The target was a lipoate--protein ligase from Ignisphaera, possibly a single domain of the enzyme, and the binder was a nanobody (VHH). The site spanned the face of a β-sheet, an adjoining loop and a helix.

Target sequence: MAIQLERTIRARGGKTVTIYMKISNCRILDIAITGDFFSYPEDAIERLERALALCASIACIELAIDTISRSAHLLGVEWEELKQYLVDMFRLGCQ

Starting nanobody: DVQLQASGGGSVQAGGSLRLSCVASQNIFSLYSMGWYRQVPGSQRERVALIKSGHPFYAGSVEGRFTISRDNAKNSIYLQMNNLKPEDSAVYYCRAYRDSYYWGQGTQVTVSS

Backbone model:
């Protein structure tokens, strides 16, 4: 059975991040991340979403963040904040 | 390449409704995301609504008033805009993402008080 989670979080810089995560058997089936923060390159979040697809562990999520953050910048949210939001949601959906 | 054609703009009085349409040249299920942006002259385009992974997202300023939807048979997405306000006046653009961003031509929405 898949669990669908959605959270809207206010980042420390005042921007809003909305995360939708669909999880089944501790595996991410769908992920969508949006908000009023900025990314450079502009498709960094789409690349992150694709890297997160089918992740079945916290280590996978952390690797995806680490990989994308080497070549991309966010304004209005920090990569470490985003990582923690994703990990927290994954733990919740994996219970 | 993805080609997008937006239509449905027009003039309406405050409190009114409009429905925008965007037809894609490819099957919209093959597109990673699709959505609507708007631009007032002299400003950056701002996100209004988008669909990612089949899930809708809205800018705070339009939440509860606008609804984005898909019609797979017509290869289209729509933006139903209700309770329109003068500040919603802008050129509205459809955008899709597959391997990069693709933009449609704009359609003008004008809301008079």
């Amino acid at each position: 059975m898949a669990i669908q989670l959605e959270r809207t979080i206010r980042a420390r810089g005042g921007k809003t991040v909305t995360i939708y995560m669909k999880i089944s058997n501790c595996r991410i089936l769908d992920i969508a991340i949006t908000g009023d923060f900025f990314s450079y390159p502009e498709d960094a979040i789409e690349r992150l979403e694709r890297a997160l697809a089918l992740c079945a562990s916290i280590a996978c999520i952390e690797l995806a963040i680490d990989t994308i953050s080497r070549s991309a910048h966010l304004l209005g949210v920090e990569w470490e904040e985003l990582k923690q939001y994703l990990v927290d949601m994954f733990r919740l959906g994996c219970q | 390449d993805v080609q997008l054609q937006a239509s449905g703009g027009g003039s309406v009085q405050a409190g009114g409704s409009l429905r925008l349409s965007c037809v894609a040249s490819q099957n919209i299920f093959s597109l990673y995301s699709m959505g609507w942006y708007r631009q007032v002259p002299g400003s950056q385009r701002e996100r209004v609504a988008l669909i990612k992974s089949g899930h809708p997202f809205y800018a705070g300023s339009v939440e509860g008033r606008f609804t984005i939807s898909r019609d797979n048979a017509k290869n289209s997405i729509y933006l139903q805009m209700n309770n329109l306000k003068p500040e919603d006046s802008a050129v509205y653009y459809c955008r899709a993402y597959r391997d990069s961003y693709y933009w449609g031509q704009g359609t003008q929405v004008t809301v008079s008080s």

On the target, the strands presented T18, Y20, A32 and T34 alongside the acidic E6 and D30. The loop carried E42 and D43, and the helix E46, E49 and R50. Residues are numbered sequentially along each chain, not by an antibody scheme. All structures and changes in binding were computed, and none was measured. Each candidate was made from, and compared with, the best design so far, called the reference.

## Candidate 1

Two CDR3 mutations were combined: Y to A at position 97 and R to K at position 98. Y97 had packed against and hydrogen-bonded to target D43 and R50 and also touched E46, while R98 only grazed R50. The candidate ranked far worse than the starting design. No reliable pose was obtained. Removing the well-connected tyrosine was the likelier cause, although this pair alone could not establish that.

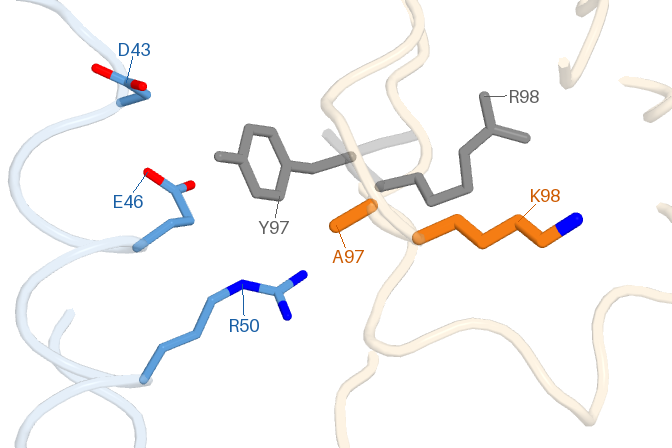
Y to A at position 97 and R to K at position 98 near target D43, E46 and R50, with old side chains gray, new ones orange and target residues blue. Each close-up shows one of several predicted models, with close polar atoms joined by dashes; the text goes by what most predictions agree on, which may be fewer bonds.

## Candidate 2

The mutation was H to R at position 55 in CDR2, where histidine had hydrogen-bonded to target E6 and rested against E6 and Y20. This ranked better and became the reference. R55 formed a salt bridge with E6 and still packed against Y20, suggesting that a long, positively charged side chain suited this acidic part of the sheet. Binder S53 gained contacts with target Y20 and D30, while binder Y97 stopped packing against R50.

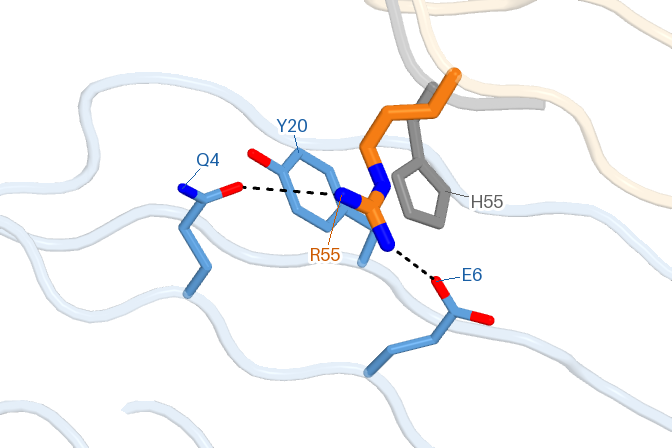
H to R at position 55, with target Q4, E6 and Y20.

## Candidate 3

Y to F at position 32 in CDR1 accompanied S to R at position 53 in CDR2. Y32 had lain against target E46 and E49, hydrogen-bonding to the latter. S53 had touched target Y20 and hydrogen-bonded to D30 and the I31 backbone. Together the mutations were expected to hurt greatly, and the complex could not be modelled with confidence. Arginine may have been too large for the serine's place, but its effect was not isolated.

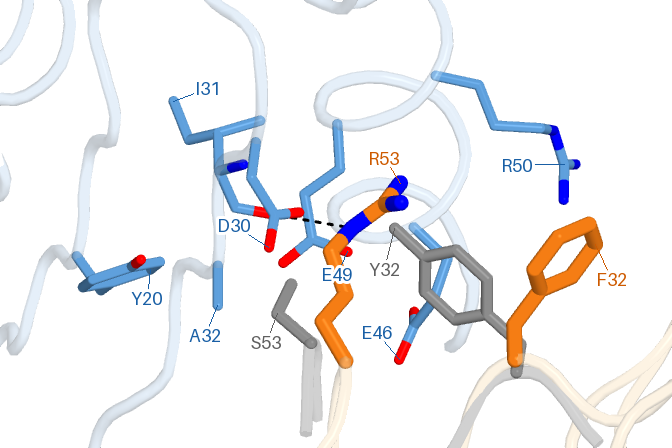
S to R at position 53 and Y to F at position 32, with target Y20, D30, I31, E46 and E49.

## Candidate 4

This candidate carried R to I at position 55 and Y to S at position 97. R55 had engaged target E6 and Y20, and Y97 target D43 and E46. It ranked far worse, with no dependable pose. Isoleucine cannot form a salt bridge and serine lacks the reach of tyrosine, so either could have contributed.

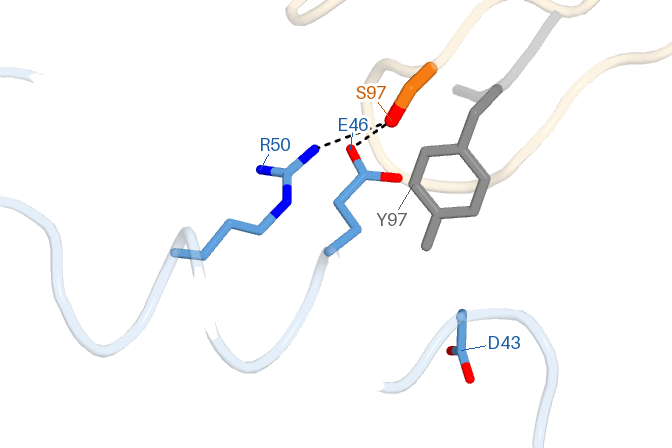
Y to S at position 97, with target D43, E46 and R50.

## Candidate 5

L to Y at position 50 in CDR2 was paired with Y to L at position 97. L50 had only brushed target T34, whereas Y97 had hydrogen-bonded to D43 and packed against D43 and E46. The pair ranked far worse than the reference. Its placement on the target was uncertain, leaving no contacts to explain the result.

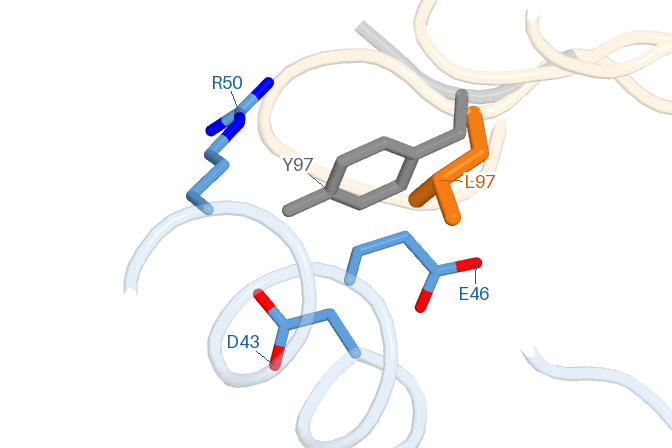
Y to L at position 97, laid onto the reference pose beside target D43, E46 and R50.

## Candidate 6

L to Y at position 50 was next combined with R to S at position 55. L50 had lightly touched target T34, and R55 had paired with E6 and leaned on Y20. These changes were expected to hurt severely. Y50 packed against T34, but S55 lost the salt bridge and only skimmed Y20. Binder K52 shifted from target A32 and I33 toward D30 and I31, and binder Y32 lost its packing on E49. Losing the charge pair was a plausible cause, though the bulkier Y50 may also have disturbed CDR2.

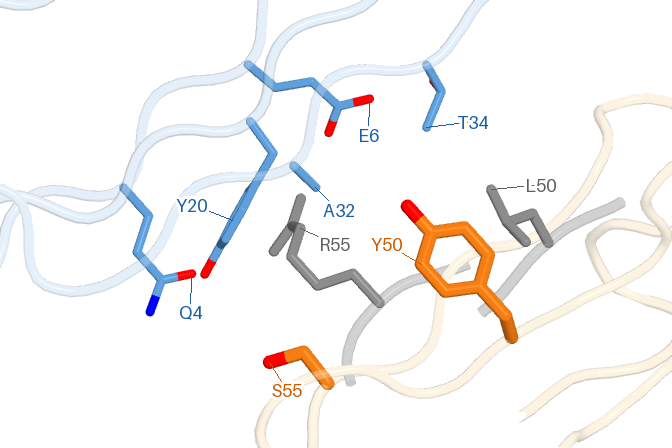
R to S at position 55 and L to Y at position 50, with target E6, Y20, A32 and T34.

## Candidate 7

F to Y at position 57 altered a CDR2 ring that had lain across target T18, Y20, A32 and T34. The candidate ranked worse. Y57 retained only the T34 contact, perhaps because the added hydroxyl kept the ring from settling onto the sheet.

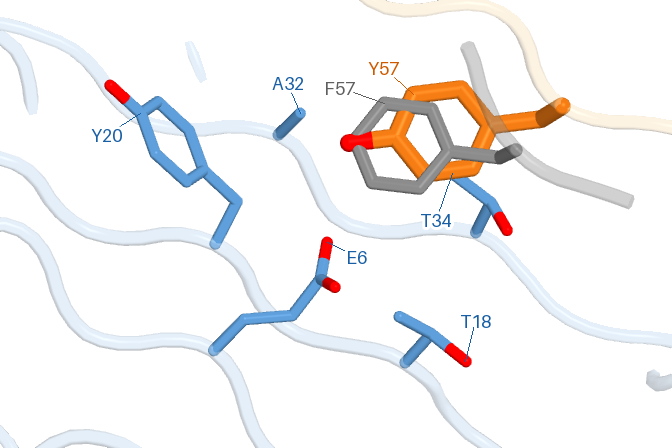
F to Y at position 57, with target T18, Y20, A32 and T34.

## Candidate 8

The mutations were F to S at position 29 in CDR1 and P to I at position 56 in CDR2. Neither original residue had made lasting contact with the target. The candidate ranked better, and both mutations were carried forward with R55. The new residues made no persistent contact either, so the interface did not explain the gain. An effect on loop shape was possible.

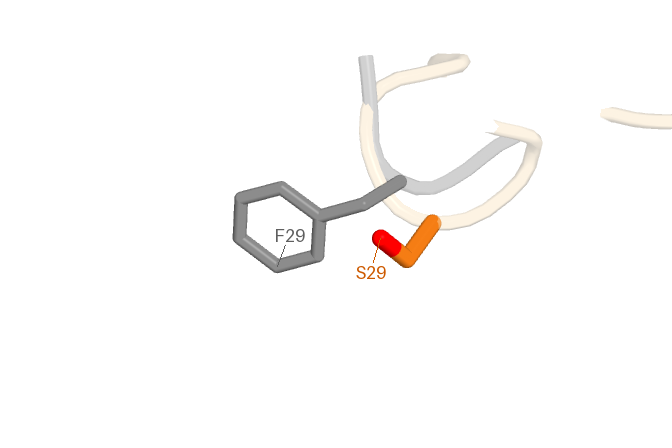
F to S at position 29, with no target residue near enough to be drawn.

## Candidate 9

S to L at position 53 replaced the serine that touched target Y20 and hydrogen-bonded to D30 and the I31 backbone. This single mutation was expected to hurt greatly. Leucine packed against D30, I31 and A32 but made neither hydrogen bond. Nonpolar bulk appeared to be a poor substitute for a small hydroxyl beside a carboxylate and exposed backbone.

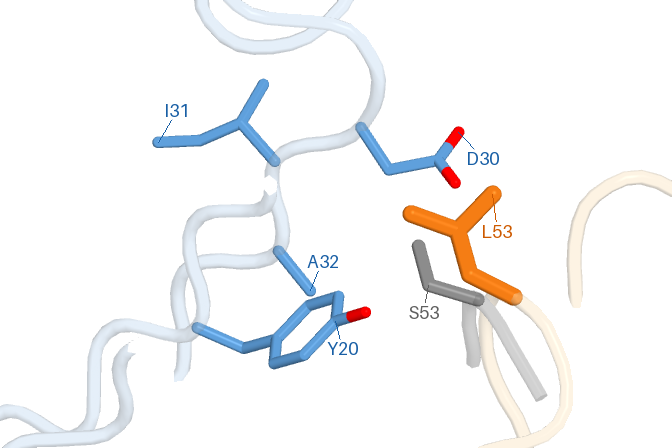
S to L at position 53, with target Y20, D30, I31 and A32.

## Candidate 10

L to F at position 50 came with R to Y at position 98. L50 had grazed target T34, and the backbone of R98 had hydrogen-bonded to target R50. The result ranked far worse. Without a trustworthy pose, the loss could not be assigned to either new ring.

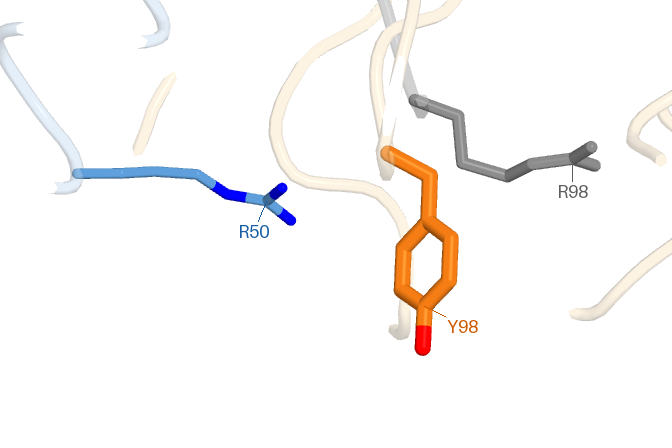
R to Y at position 98, with target R50.

## Candidate 11

K to H at position 52 in CDR2 was combined with Y to F at position 101 in CDR3. K52 had formed salt bridges with target E46 and E49, touched A32 and hydrogen-bonded to the I33 backbone. Y101 had packed along target E42, D43 and E46, hydrogen-bonding to E46 and the E42 backbone. The candidate ranked far worse and had no well-defined binding mode. Replacing a positive charge amid acidic residues with a shorter, mostly neutral histidine was a plausible cause, but was not tested alone.

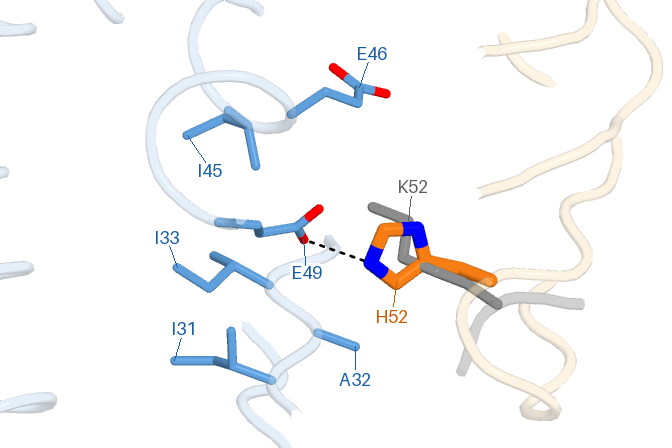
K to H at position 52, with target A32, I33, E46 and E49.

## Candidate 12

This candidate joined F to L at position 57 with Y to W at position 97. In the current reference, F57 rested on target T18, A32 and T34, and Y97 on D43 and E46. The combination was expected to hurt badly, and its pose was unresolved. Reshaping both side chains may have spoiled the fit on separate parts of the site.

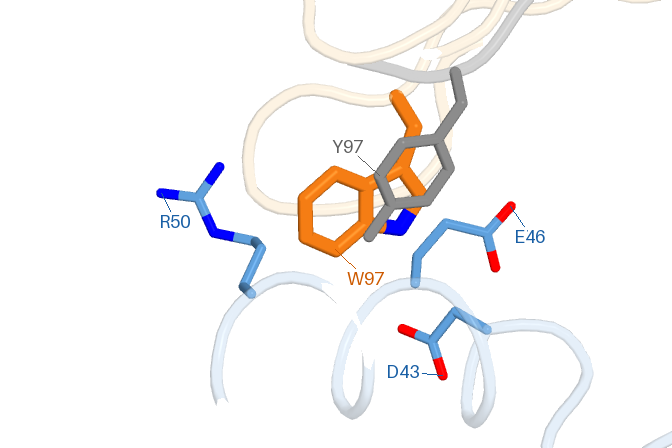
Y to W at position 97, with target D43, E46 and R50.

## Candidate 13

R to K at position 98 was made alone, at a residue whose backbone hydrogen-bonded to target R50. The ranking was essentially unchanged, and the reference was retained. K98 kept the same bond, as expected for a main-chain contact. Although the background differed, this tolerance pointed to the alanine at position 97 as the main liability in candidate 1.

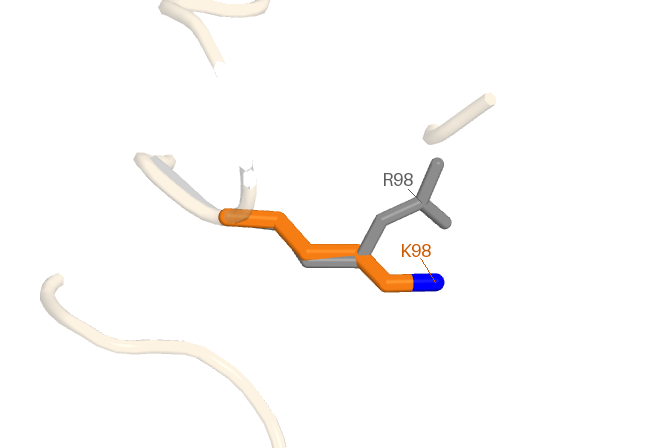
R to K at position 98, with no target residue near enough to be drawn.

## Candidate 14

Y to W at position 32 was paired with L to V at position 50. Y32 had contacted target E46 and E49, and L50 had just reached T34. The candidate ranked far worse. W32 still hydrogen-bonded to E49 but packed against E49 and R50, while V50 had no stable partner. Binder S53 lost its contacts with target Y20 and D30, suggesting that one or both mutations had shifted CDR2.

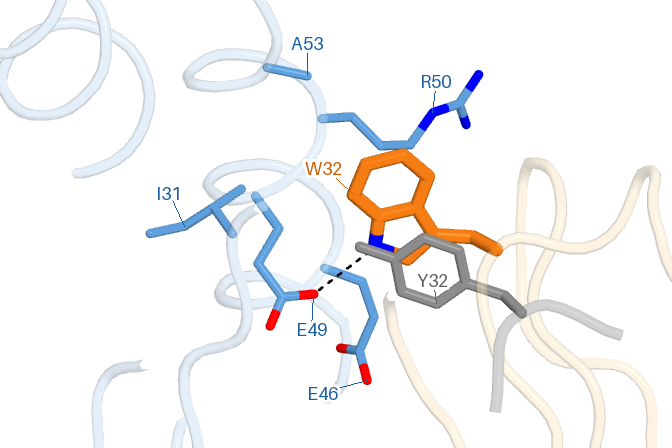
Y to W at position 32, with target E46, E49 and R50.

## Candidate 15

The mutations were Y to K at position 32 and Y to N at position 97. The first tyrosine had lain against target E46 and E49, the second against D43 and E46. Replacing both was expected to hurt greatly. No convincing pose emerged, in line with the earlier candidates lacking Y97, though the two effects were not separated.

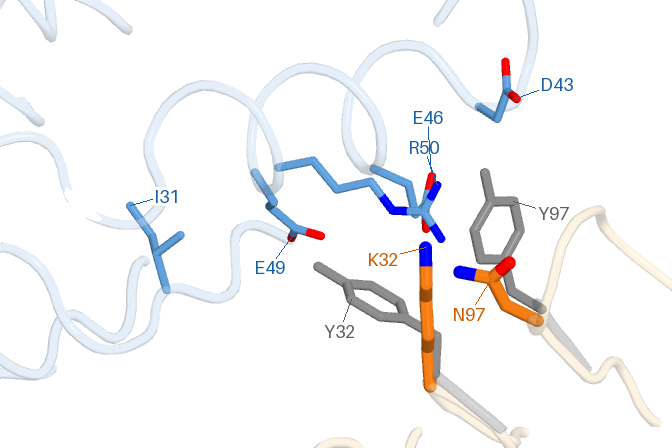
Y to K at position 32 and Y to N at position 97, laid onto the reference pose beside target D43, E46, E49 and R50.

## Candidate 16

Y to R at position 32 replaced the ring that packed against target E46 and E49 and hydrogen-bonded to E49. The candidate ranked about level with the reference and was not carried forward. R32 found no steady partner despite the nearby glutamates, and target R50 exchanged its hydrogen bond with binder R98 for one with Y97. The Y32 contacts thus appeared dispensable, or at least open to compensation.

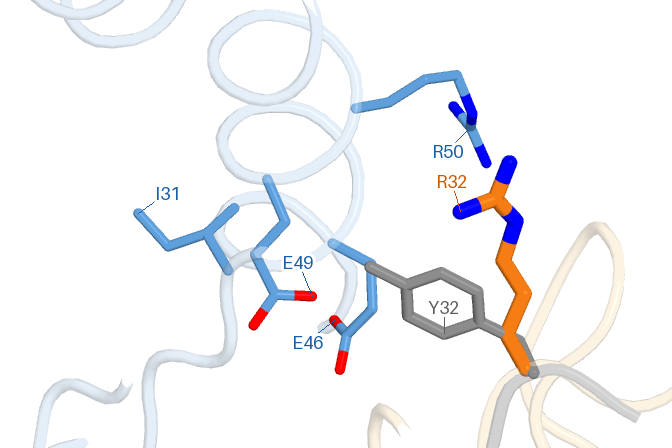
Y to R at position 32, with target I31, E46, E49 and R50.

## Candidate 17

R to E at position 98 accompanied Y to L at position 101. The R98 backbone had bonded to target R50, and Y101 had packed along E42, D43 and E46, with hydrogen bonds to E46 and the E42 backbone. The pair was expected to help, and this candidate became the reference.

E98 kept the backbone bond, while L101 packed against E42 and D43 without hydrogen bonds. Binder Y32 gained packing on target R50, as did binder Q44 on Y40. Binder K52 traded its bonds to E46 and I33 for a salt bridge with D30. Glutamate may have suited the vicinity of the positive R50, but no salt bridge between them was seen, and neither mutation could be credited alone.

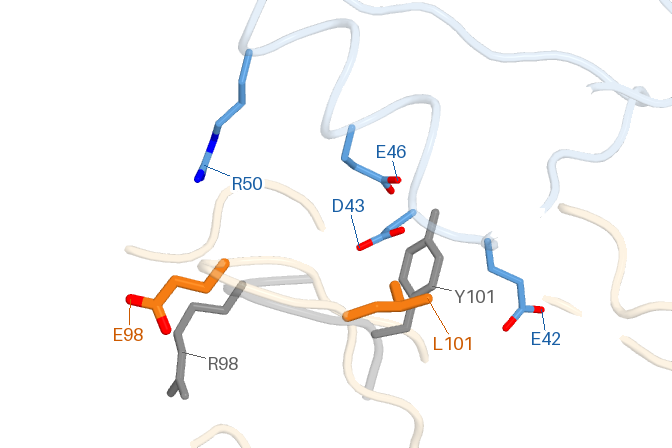
Y to L at position 101 and R to E at position 98, with target E42, D43, E46 and R50.

## Candidate 18

F to N at position 57 was combined with E to G at position 98. F57 had covered target T18, Y20, A32 and T34, and the E98 backbone had bonded to R50. The candidate ranked worse. Glycine preserved that bond, but N57 touched only T34. Binder K52 returned from target D30 to the I33 backbone, and binder Y32 and R47 lost packing on R50 and a hydrogen bond to T34, respectively. Reduced coverage of the sheet probably contributed, though a more flexible CDR3 could also have mattered.

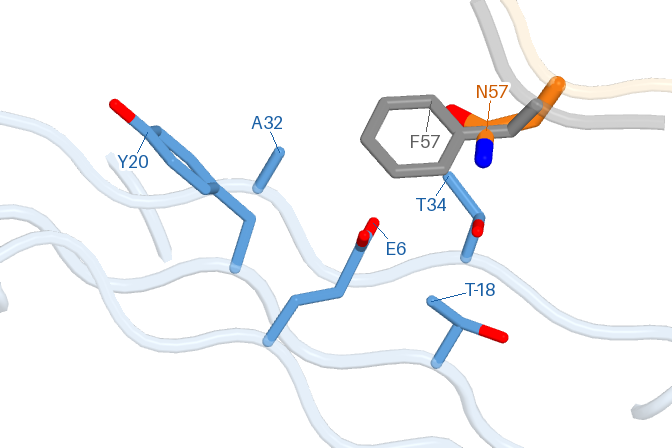
F to N at position 57, with target T18, Y20, A32 and T34.

## Candidate 19

F to S at position 57 came with Y to T at position 97. F57 had lain on target T18, Y20, A32 and T34, and Y97 on D43 and E46. This ranked far worse, and the nanobody could not be placed reliably. The small polar side chains presumably could not replace the packing of the rings.

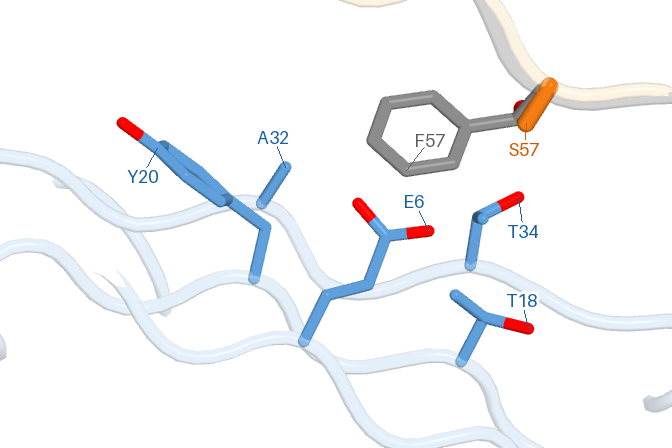
F to S at position 57, laid onto the reference pose beside target T18, Y20, A32 and T34.

## Final design and target preferences

Candidate 17 was the best overall, ranking far better than the starting design with a confidently predicted interface. It carried F to S at position 29, H to R at position 55, P to I at position 56, R to E at position 98 and Y to L at position 101.

Final nanobody: DVQLQASGGGSVQAGGSLRLSCVASQNISSLYSMGWYRQVPGSQRERVALIKSGRIFYAGSVEGRFTISRDNAKNSIYLQMNNLKPEDSAVYYCRAYEDSLYWGQGTQVTVSS

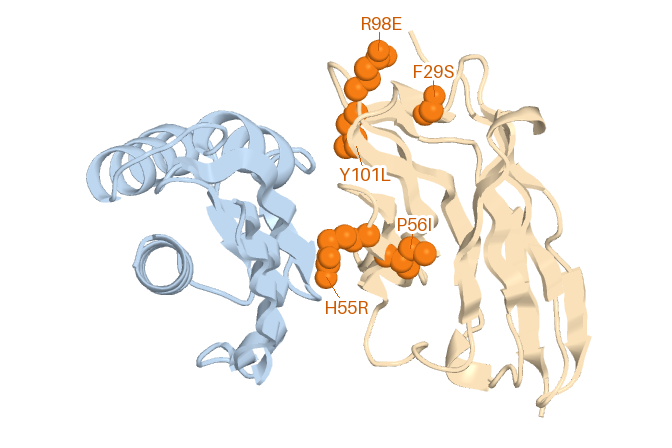
The whole final complex, with the target pale blue, the binder pale orange and side chains that differ from the start as orange spheres.

The predictions favored a binder that met this acidic site with well-placed positive charges. Binder R55 paired with target E6, K52 with D30, R45 with E42 and R95 with E46, although only R55 was supported by a single mutation. Charge without a partner, as with arginine at position 32, brought no gain. The unmutated framework also took part, with binder Q44 on target F38 and Y40, R47 on T34 and G35, and W103 on E42.

On the sheet, the predictions favored a small hydrogen-bonding serine at binder position 53 and phenylalanine at 57. Along the loop and helix they favored keeping Y97, since every candidate without it ranked far worse, though each carried a second mutation. Position 98 acted through its backbone and tolerated either charge, and leucine served at 101 alongside E98. S29 and I56 were favored as a pair despite making no steady target contact. The changes to avoid were bulk at 53 and added polarity at 57 and, on the weaker evidence of paired mutations, replacement of L50, K52 or Y97 or loss of the charge at 55.